Interviewer: The target is glutathione-specific gamma-glutamylcyclotransferase from Alphaproteobacteria: MEPTIDIPNGLRSVPWSDGRRRAHLEATIAQAPDPDAIWVFGYGSLIWDPRFEPLETRFATLDVHRRSFCFWTTMGRGTPEKPGLGLGVVPSDGPVEGLAYRLDPKGLNDVLEALWLREMRAGVYHAEWKRIRTSEGCIHAIVYVANNDHPNFAGDLPLEEQARIIARAKGAMGWSYEYLGRLVKGFKQYGINDTYHEELYKRIMEIISVRQ

The starting nanobody, numbered sequentially along its chain, is: QVQLVESGGGLVQAGDSLRLSCAASGRIPLIYAIAWFRQAPGKEREFVAAIEWKFGDTYYADSVRGRFTISKDNAKNTVNLRMNSLKSEDTAIYYCAANLGYDDDDFFDEDDLDYWGQGTQVTVSS

A model of the two together, with the target as the first chain:
């Protein structure tokens, strides 16, 4: 018997206009700490599916943040009636391990536009320049951090509640937990440590196996 | 940046099969998924089927599940929609569309598709 989750009515990602998205991209790039070296930090789907050929890839660590399923998703891998949770990074003691990708100056604008379409479609993230530690020194990279002012921001739900939501949510793209499965697989492939999300995945699989 | 061109439409009889193709060009690696939508006269555009570009997972609207098959030809950068057991209600303009989003995007909603083809007419006579 699951407790009722009180989800705000009308949860839905409202896409940014093309003009707003492009203006935001331009403003972000204008503030690049090093305009000759544009890096993007991958902590989620960018780890297993960047969809571009980076000039360079480094194992990377983002301090004073944590990875969290922290916003409601009502499409794709959830519905308005049974929403899923989407992944972001939020302020915390840290750290977040991931991959840093140096973007190739050849084709840079096309890749940046695609990233903004992919990550900034509805403004669920802020695009921020963050200092990132790598094995070859610190860099500055674009990080898509959770927008805690967004209507879809779910906050810091306890692990058991995250597990119940993710385990039950299904949309036209399939189950919400399939995203987490790809993420944990990516962690293993690249040697990324995230004990919390490995435990979350294990708990979800336990919930699913009892319901069989 | 991504161009999509549909082909293969035409006039067929109920019960027939037809194969639509969507040729993709431009920044192909940036594509997350390719979807087919259709619009019957006087109706809103509706989702038909989709395929994830990299992972190959497929998705179908309930109205076409079991009759339509979506597939990708990596050598030609094309996505095909094989339509079997066609019915008069399948009459529509069929559009190919590309999604570059990922997280909470829903490529079953036309507002979340980033690039669109021009469409190809399918007419199913009874």
């Amino acid at each position: 018997m699951e407790p009722t989750i009180d989800i705000p009515n009308g949860l839905r990602s409202v896409p940014w206009s093309d003009g707003r998205r492009r203006a935001h991209l331009e403003a972000t790039i204008a503030q690049a700490p090093d305009p000759d070296a544009i890096w993007v930090f991958g902590y989620g789907s960018l780890i297993w599916d960047p969809r571009f050929e980076p000039l360079e890839t480094r194992f990377a660590t983002l301090d004073v943040h944590r990875r969290s399923f922290c916003f409601w998703t009502t499409m794709g891998r959830g519905t308005p009636e049974k929403p899923g949770l989407g992944l972001g990074v939020v302020p915390s003691d840290g750290p977040v391990e991931g991959l840093a990708y140096r973007l190739d100056p050849k084709g840079l604008n096309d890749v940046l536009e695609a990233l903004w379409l992919r990550e900034m479609r509805a403004g669920v993230y802020h695009a921020e320049w963050k200092r990132i530690r790598t094995s070859e020194g610190c860099i500055h990279a674009i990080v898509y951090v959770a927008n805690n002012d967004h209507p879809n921001f779910a906050g810091d739900l306890p692990l058991e509640e995250q597990a119940r939501i993710i385990a039950r949510a299904k949309g036209a793209m399939g189950w919400s937990y399939e995203y987490l499965g790809r993420l944990v697989k990516g962690f293993k492939q690249y040697g990324i440590n995230d004990t919390y999300h490995e435990e979350l995945y294990k708990r979800i699989m336990e919930i699913i196996s009892v319901r069989q | 940046q991504v161009q999509l061109v549909e082909s293969g439409g035409g006039l067929v009889q109920a019960g027939d099969s037809l194969r639509l193709s969507c040729a993709a060009s431009g920044r192909i690696p940036l594509i997350y998924a390719i979807a087919w939508f259709r619009q019957a006269p006087g109706k809103e555009r509706e989702f038909v089927a989709a395929i994830e570009w990299k992972f190959g997972d497929t998705y179908y609207a309930d109205s076409v599940r079991g009759r339509f098959t979506i597939s990708k030809d990596n050598a030609k950068n094309t996505v095909n929609l094989r339509m079997n057991s066609l019915k008069s209600e399948d009459t529509a303009i069929y559009y190919c569309a590309a999604n570059l989003g990922y997280d909470d995007d829903d490529f079953f909603d036309e507002d979340d598709l980033d690039y669109w083809g021009q469409g190809t007419q399918v007419t199913v006579s009874s």

Designer: All structures and binding effects here are computed, not measured.

Interviewer: Binder F55 rests against target W48 and D49, and binder F108 against target A172 and M173. With F55Y+F108Y, would binding get stronger?

Designer: No, it is predicted to weaken, so the starting design remains our template. No reliable pose emerges to show whether either added hydroxyl is unwelcome.

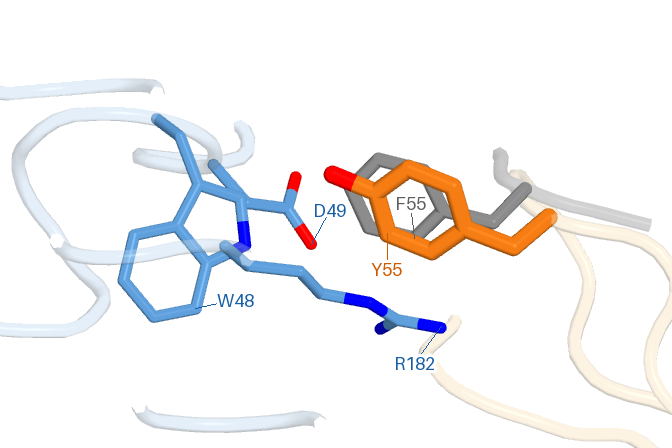
F55Y beside target W48, D49 and R182, with the old side chain gray, the new one orange and target residues blue. Dashes in these pictures mark polar contacts in a single prediction; some don't hold up in repeat predictions, and the text doesn't count them.

Interviewer: Binder E52 and D57, in CDR2, both form salt bridges with target R182. How does E52Q+D57Q rank against the template?

Designer: The template is predicted to bind more strongly. The variant's placement is uncertain, but neutral amides would presumably give up the charge attraction to that arginine.

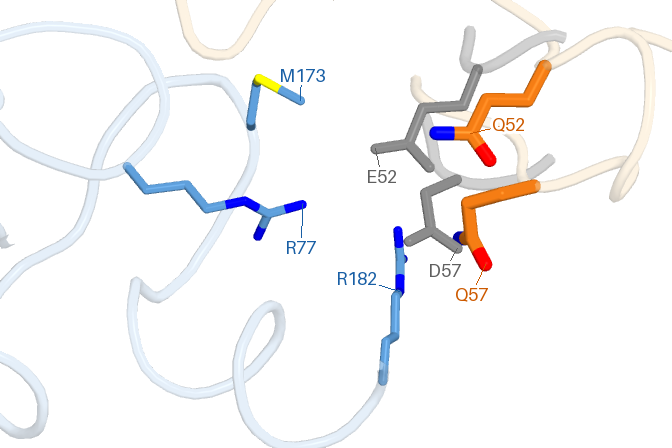
E52Q+D57Q with target R77, M173 and R182.

Interviewer: Binder Y59 lies against target A172 and M173, while binder G101 grazes target R51, L117, R118 and R121. Would Y59L+G101Y hold on more firmly?

Designer: No, less firmly in the prediction, with no dependable pose. Losing one ring or crowding in another could be responsible.

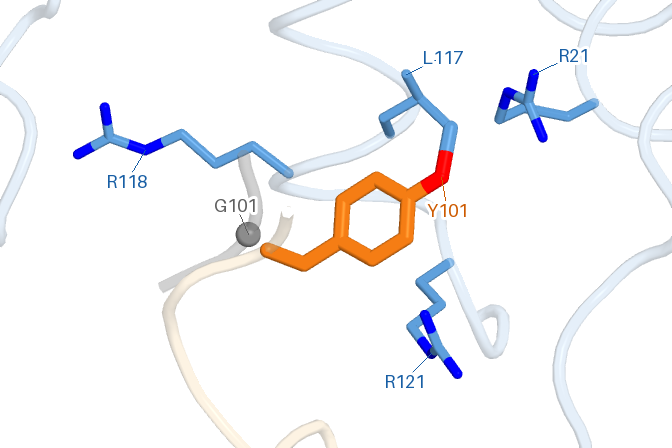
G101Y with target L117, R118 and R121.

Interviewer: Assume D105N+Y115E. Binder D105 pairs with target R121, and binder Y115 has no lasting contact. Is binding predicted to drop?

Designer: Yes, it is. The modelled complex is unsettled, so the lost charge pair is only a possible cause.

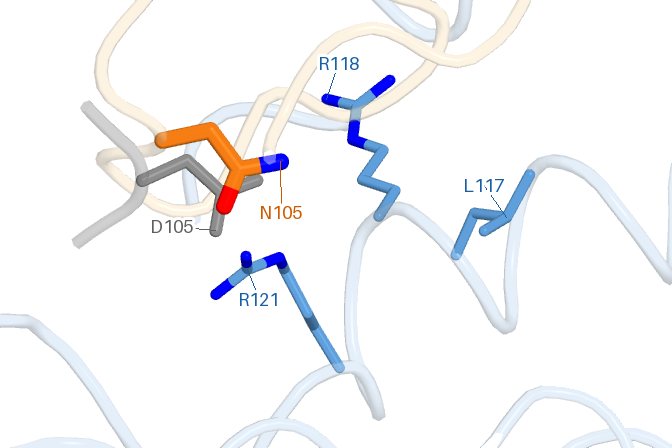
D105N with target L117, R118 and R121.

Interviewer: Target R121 also hydrogen-bonds to the backbone of binder D112. If the binder carried D105E+D112F, would binding strengthen?

Designer: Yes, the predicted gain is large, and this becomes the template. Binder E105 keeps the salt bridge and leans on target R121, while binder F112 meets target P15, M75 and R121. Binder D103 also gains a bridge to target R77 and escapes the like charge of target E119. Added nonpolar contact and better charge pairing probably help, though neither mutation is isolated.

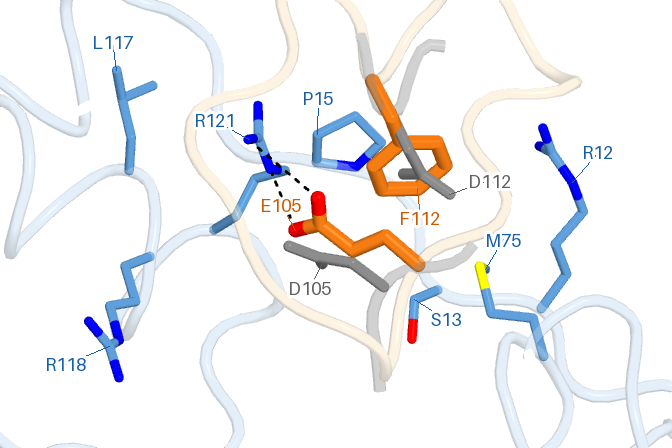
D105E+D112F with target P15, M75 and R121.

Interviewer: Binder Y102 touches target S45 and Y179 and hydrogen-bonds to W48; binder D111 skims target P15 and R121. Which binds more strongly, Y102S+D111H or the template?

Designer: They look equivalent in the prediction, so the template stays. Binder S102 only brushes target R51 and R118, and binder H111 finds no steady partner, suggesting the tyrosine is dispensable.

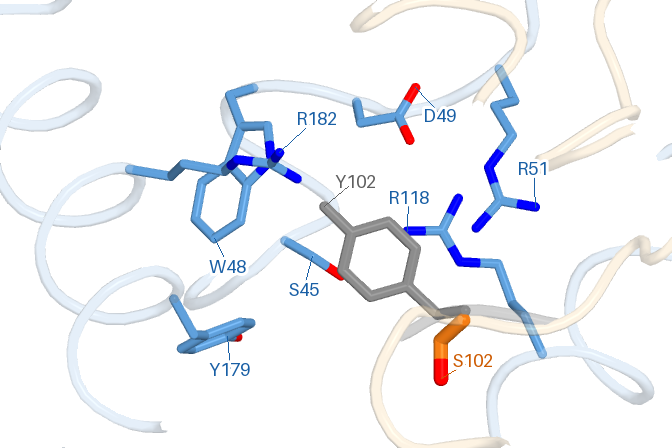
Y102S with target S45, W48, R51, R118 and Y179.

Interviewer: L30S+Y102N replaces that same tyrosine and binder L30, which contacts target D110 and A114 and bonds through its backbone to target R51. Is the hold firmer?

Designer: Yes, it is computed to be firmer, and both mutations enter the template. Binder S30 keeps the backbone bond, and binder N102 also hydrogen-bonds to target R51. Small polar groups may suit that arginine's surroundings.

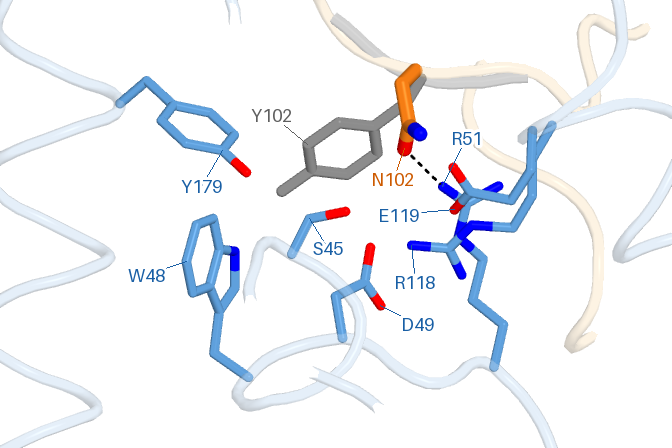
Y102N with target W48, R51 and R118.

Interviewer: Assume Y32F+D103E+D104F+F107I. Binder Y32 touches target R51, and binder D103 bridges to target R77. Binder D103 and F107 contact target M173, while binder D104 hardly reaches target M75 and G76. Does predicted binding drop?

Designer: No, it is predicted to rise, and all four join the template. Binder E103 bridges to target R77 and R182, binder F104 settles against target T73, R77 and Y179, and binder F32 and I107 touch target M173. Binder N102 switches its hydrogen bond to the backbone of target R118. The longer acid and added ring plausibly help, but the credit belongs to the set.

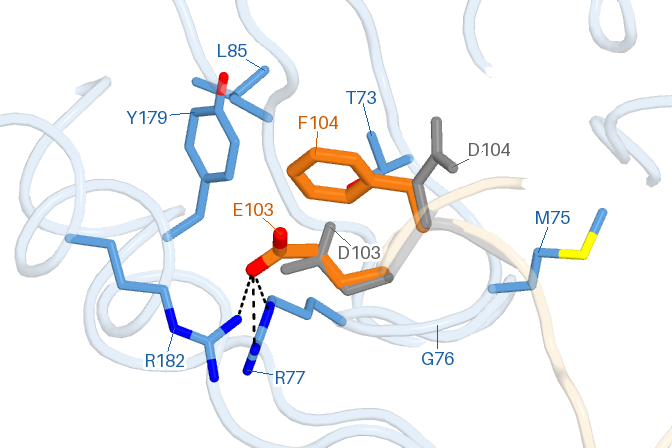
D103E+D104F with target T73, R77, Y179 and R182.

Interviewer: Binder N102 has that backbone partner, while binder D106 touches target M75 and bonds to the backbone of G76. Would N102S+D106N strengthen binding?

Designer: No, predicted binding stays about the same, and neither is kept. Both bonds go, but binder N106 reaches target A172 and binder F104 gains a backbone bond to target G76, perhaps compensating.

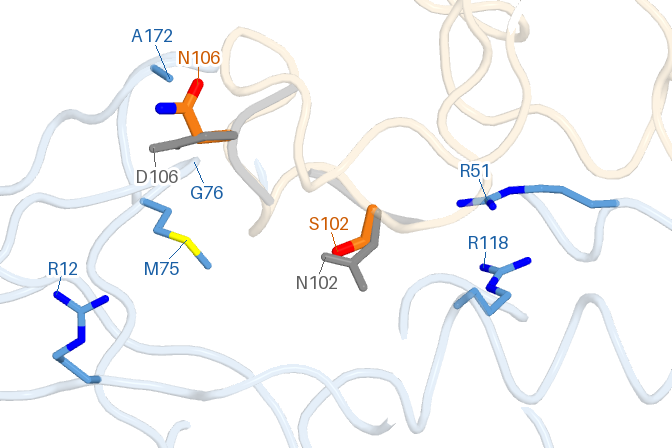
N102S+D106N with target R51, G76, R118 and A172.

Interviewer: Rank P29L+F104G+D106N+I107V against the template. In order, the old residues contact target R51, the T73/R77/Y179 patch, M75/G76, and M173.

Designer: Neither is predicted stronger, so the template stands. Binder L29, N106 and V107 touch target F52, A172 and M173, respectively. Binder G104 bonds backbone to backbone with target G76, which may offset losing the ring and binder E103's bridge to target R182.

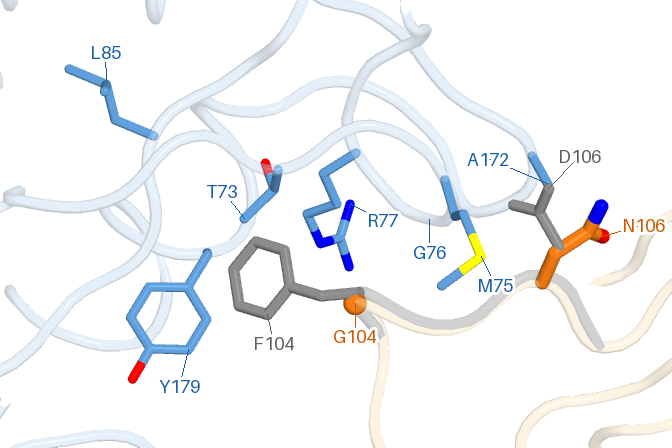
F104G+D106N with target T73, G76, R77, A172 and Y179.

Interviewer: Binder P29 sits against target R51, and binder N99 just grazes target R121. Would P29L+N99L grip more firmly?

Designer: No, far less firmly, by prediction. Binder L29 touches target R51 and F52, binder L99 still hardly engages, and binder E103 loses target R77. Since P29L also appears in the preceding, neutral design, I suspect N99L disturbs the shape of CDR3.

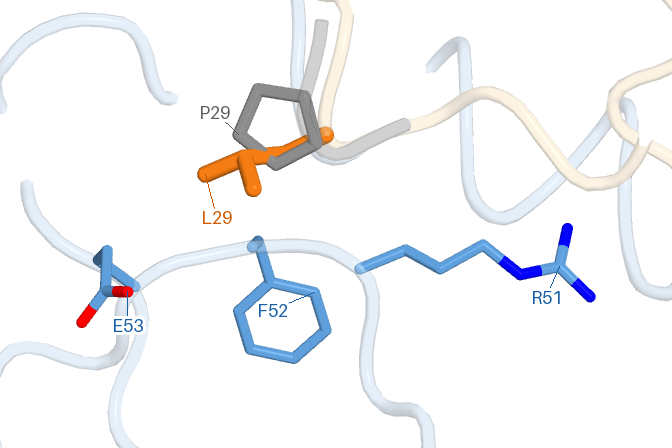
P29L with target R51, F52 and E53.

Interviewer: Suppose E52R+L100F. Binder E52 touches target M173 and pairs with R182; binder L100 touches target L117 and bonds through its backbone to R51. Is binding expected to fall?

Designer: No, it is predicted to stay level, leaving the template unchanged. Binder R52 sits near the like charges of target R77 and R182, while binder F100 adds contact with target A114. The effects may cancel, or both may be small.

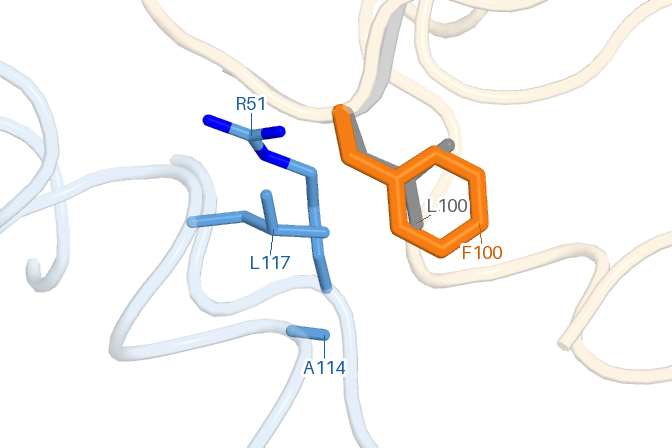
L100F with target R51, A114 and L117.

Interviewer: Binder D106 engages target M75 and G76, and binder D114 touches target L117 and bridges to R121. Would D106E+D114T bind more strongly?

Designer: No, modelled binding weakens instead. Binder E106 loses the bond to target G76, and binder T114 loses the salt bridge. Other designs shed that bond without penalty, so the missing charge seems the likelier cause.

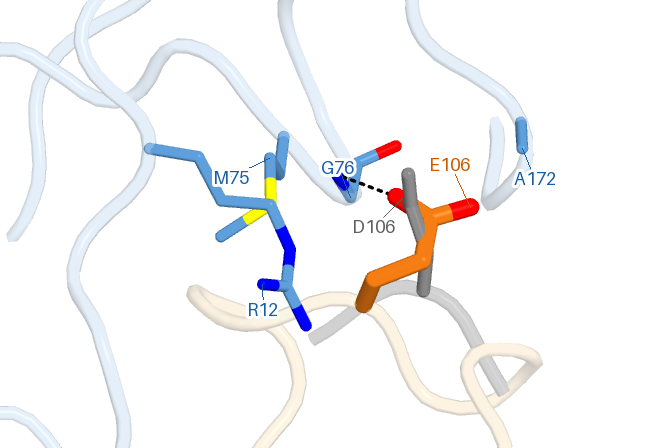
D106E with target M75, G76 and A172.

Interviewer: F108M+D114E changes that same bridging aspartate and binder F108, which rests on target A172. How does it rank?

Designer: Level with the template in predicted binding, so it is not adopted. Binder M108 and E114 keep the same partners, probably because the nonpolar character and the charge both survive.

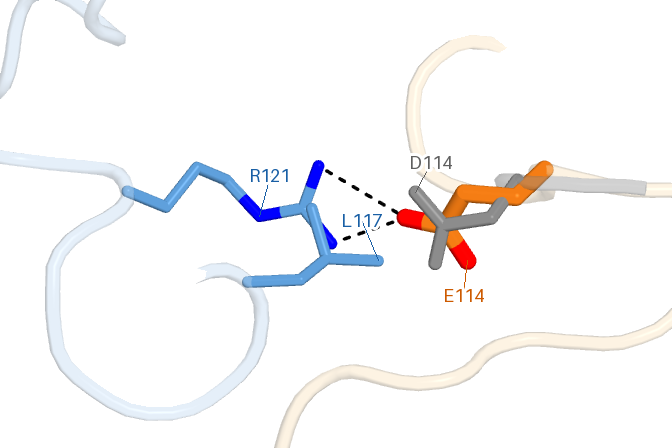
D114E with target L117 and R121.

Interviewer: Would F32L+F55L+Y59L+L100V hold more firmly? Binder F32 contacts target R51 and M173, binder F55 target W48 and R182, and binder L100 target R51 and L117. Binder Y59 touches target M173 and bonds to its backbone.

Designer: No, the predicted hold is far weaker, with no trustworthy pose. Shrinking four side chains may remove too much packing at once.

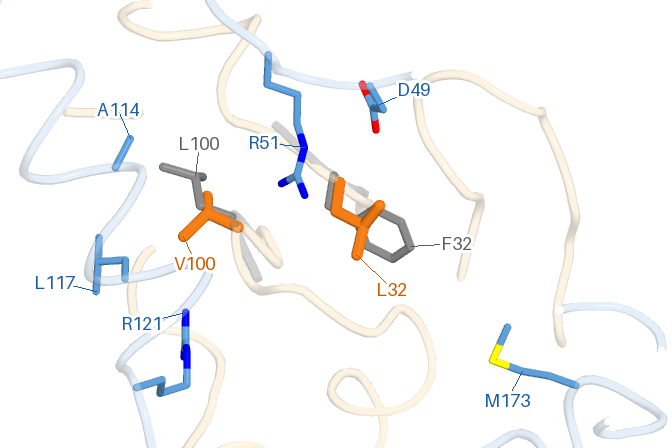
F32L+L100V with target R51, L117 and M173.

Interviewer: Assume D57M+N99E. Binder D57 pairs with target R182, and binder N99 lightly touches target R121. Is binding predicted to drop?

Designer: Yes, steeply, and no pose is reliable enough to show why. Methionine cannot form the salt bridge, and replacing binder N99 may again unsettle the loop.

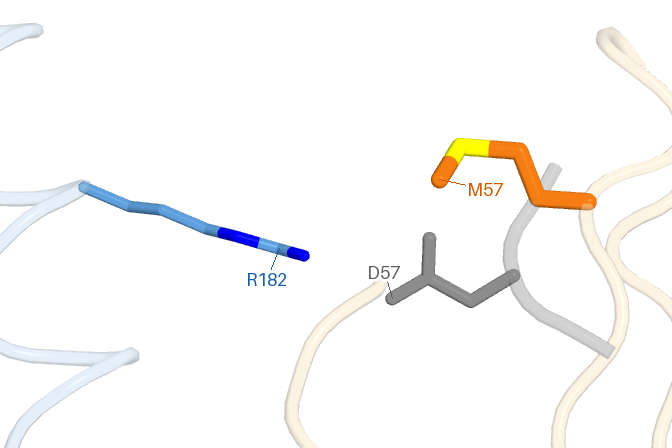
D57M with target R182.

Interviewer: Which design comes out best overall?

Designer: The one carrying L30S+Y32F+Y102N+D103E+D104F+D105E+F107I+D112F, predicted to bind far better than the start, with a confidently modelled interface: QVQLVESGGGLVQAGDSLRLSCAASGRIPSIFAIAWFRQAPGKEREFVAAIEWKFGDTYYADSVRGRFTISKDNAKNTVNLRMNSLKSEDTAIYYCAANLGNEFEDIFDEDFLDYWGQGTQVTVSS

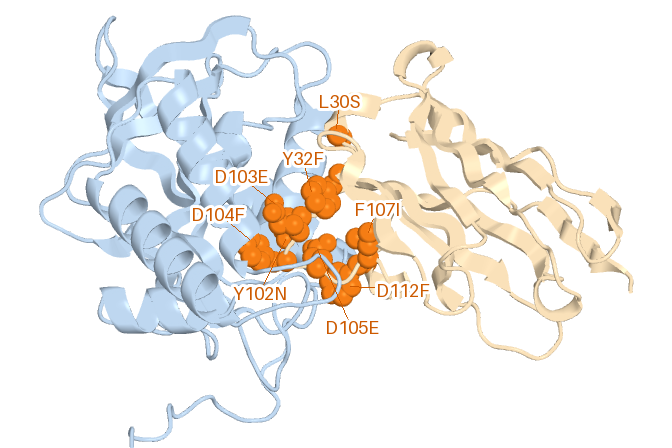
The whole final complex, with the target pale blue, the binder pale orange and side chains that differ from the start as orange spheres.

Interviewer: What does this target want from a binder?

Designer: The predictions favor acids facing its arginines: binder D57 at target R182, binder E103 at target R77 and R182, and binder E105 and either acid at position 114 at target R121.

Around those charges they favor nonpolar packing, with binder F112 over target P15 and M75, and rings at binder 32, 55 and 59 against target R51, W48 and M173. Small polar residues suit binder 30 and 102, while 104 and 106 appear more forgiving.

They argue against neutralizing binder 57, 105 or 114, replacing binder N99, or shrinking those three rings together with binder L100. Every design combines mutations, so each preference for a single position remains an inference.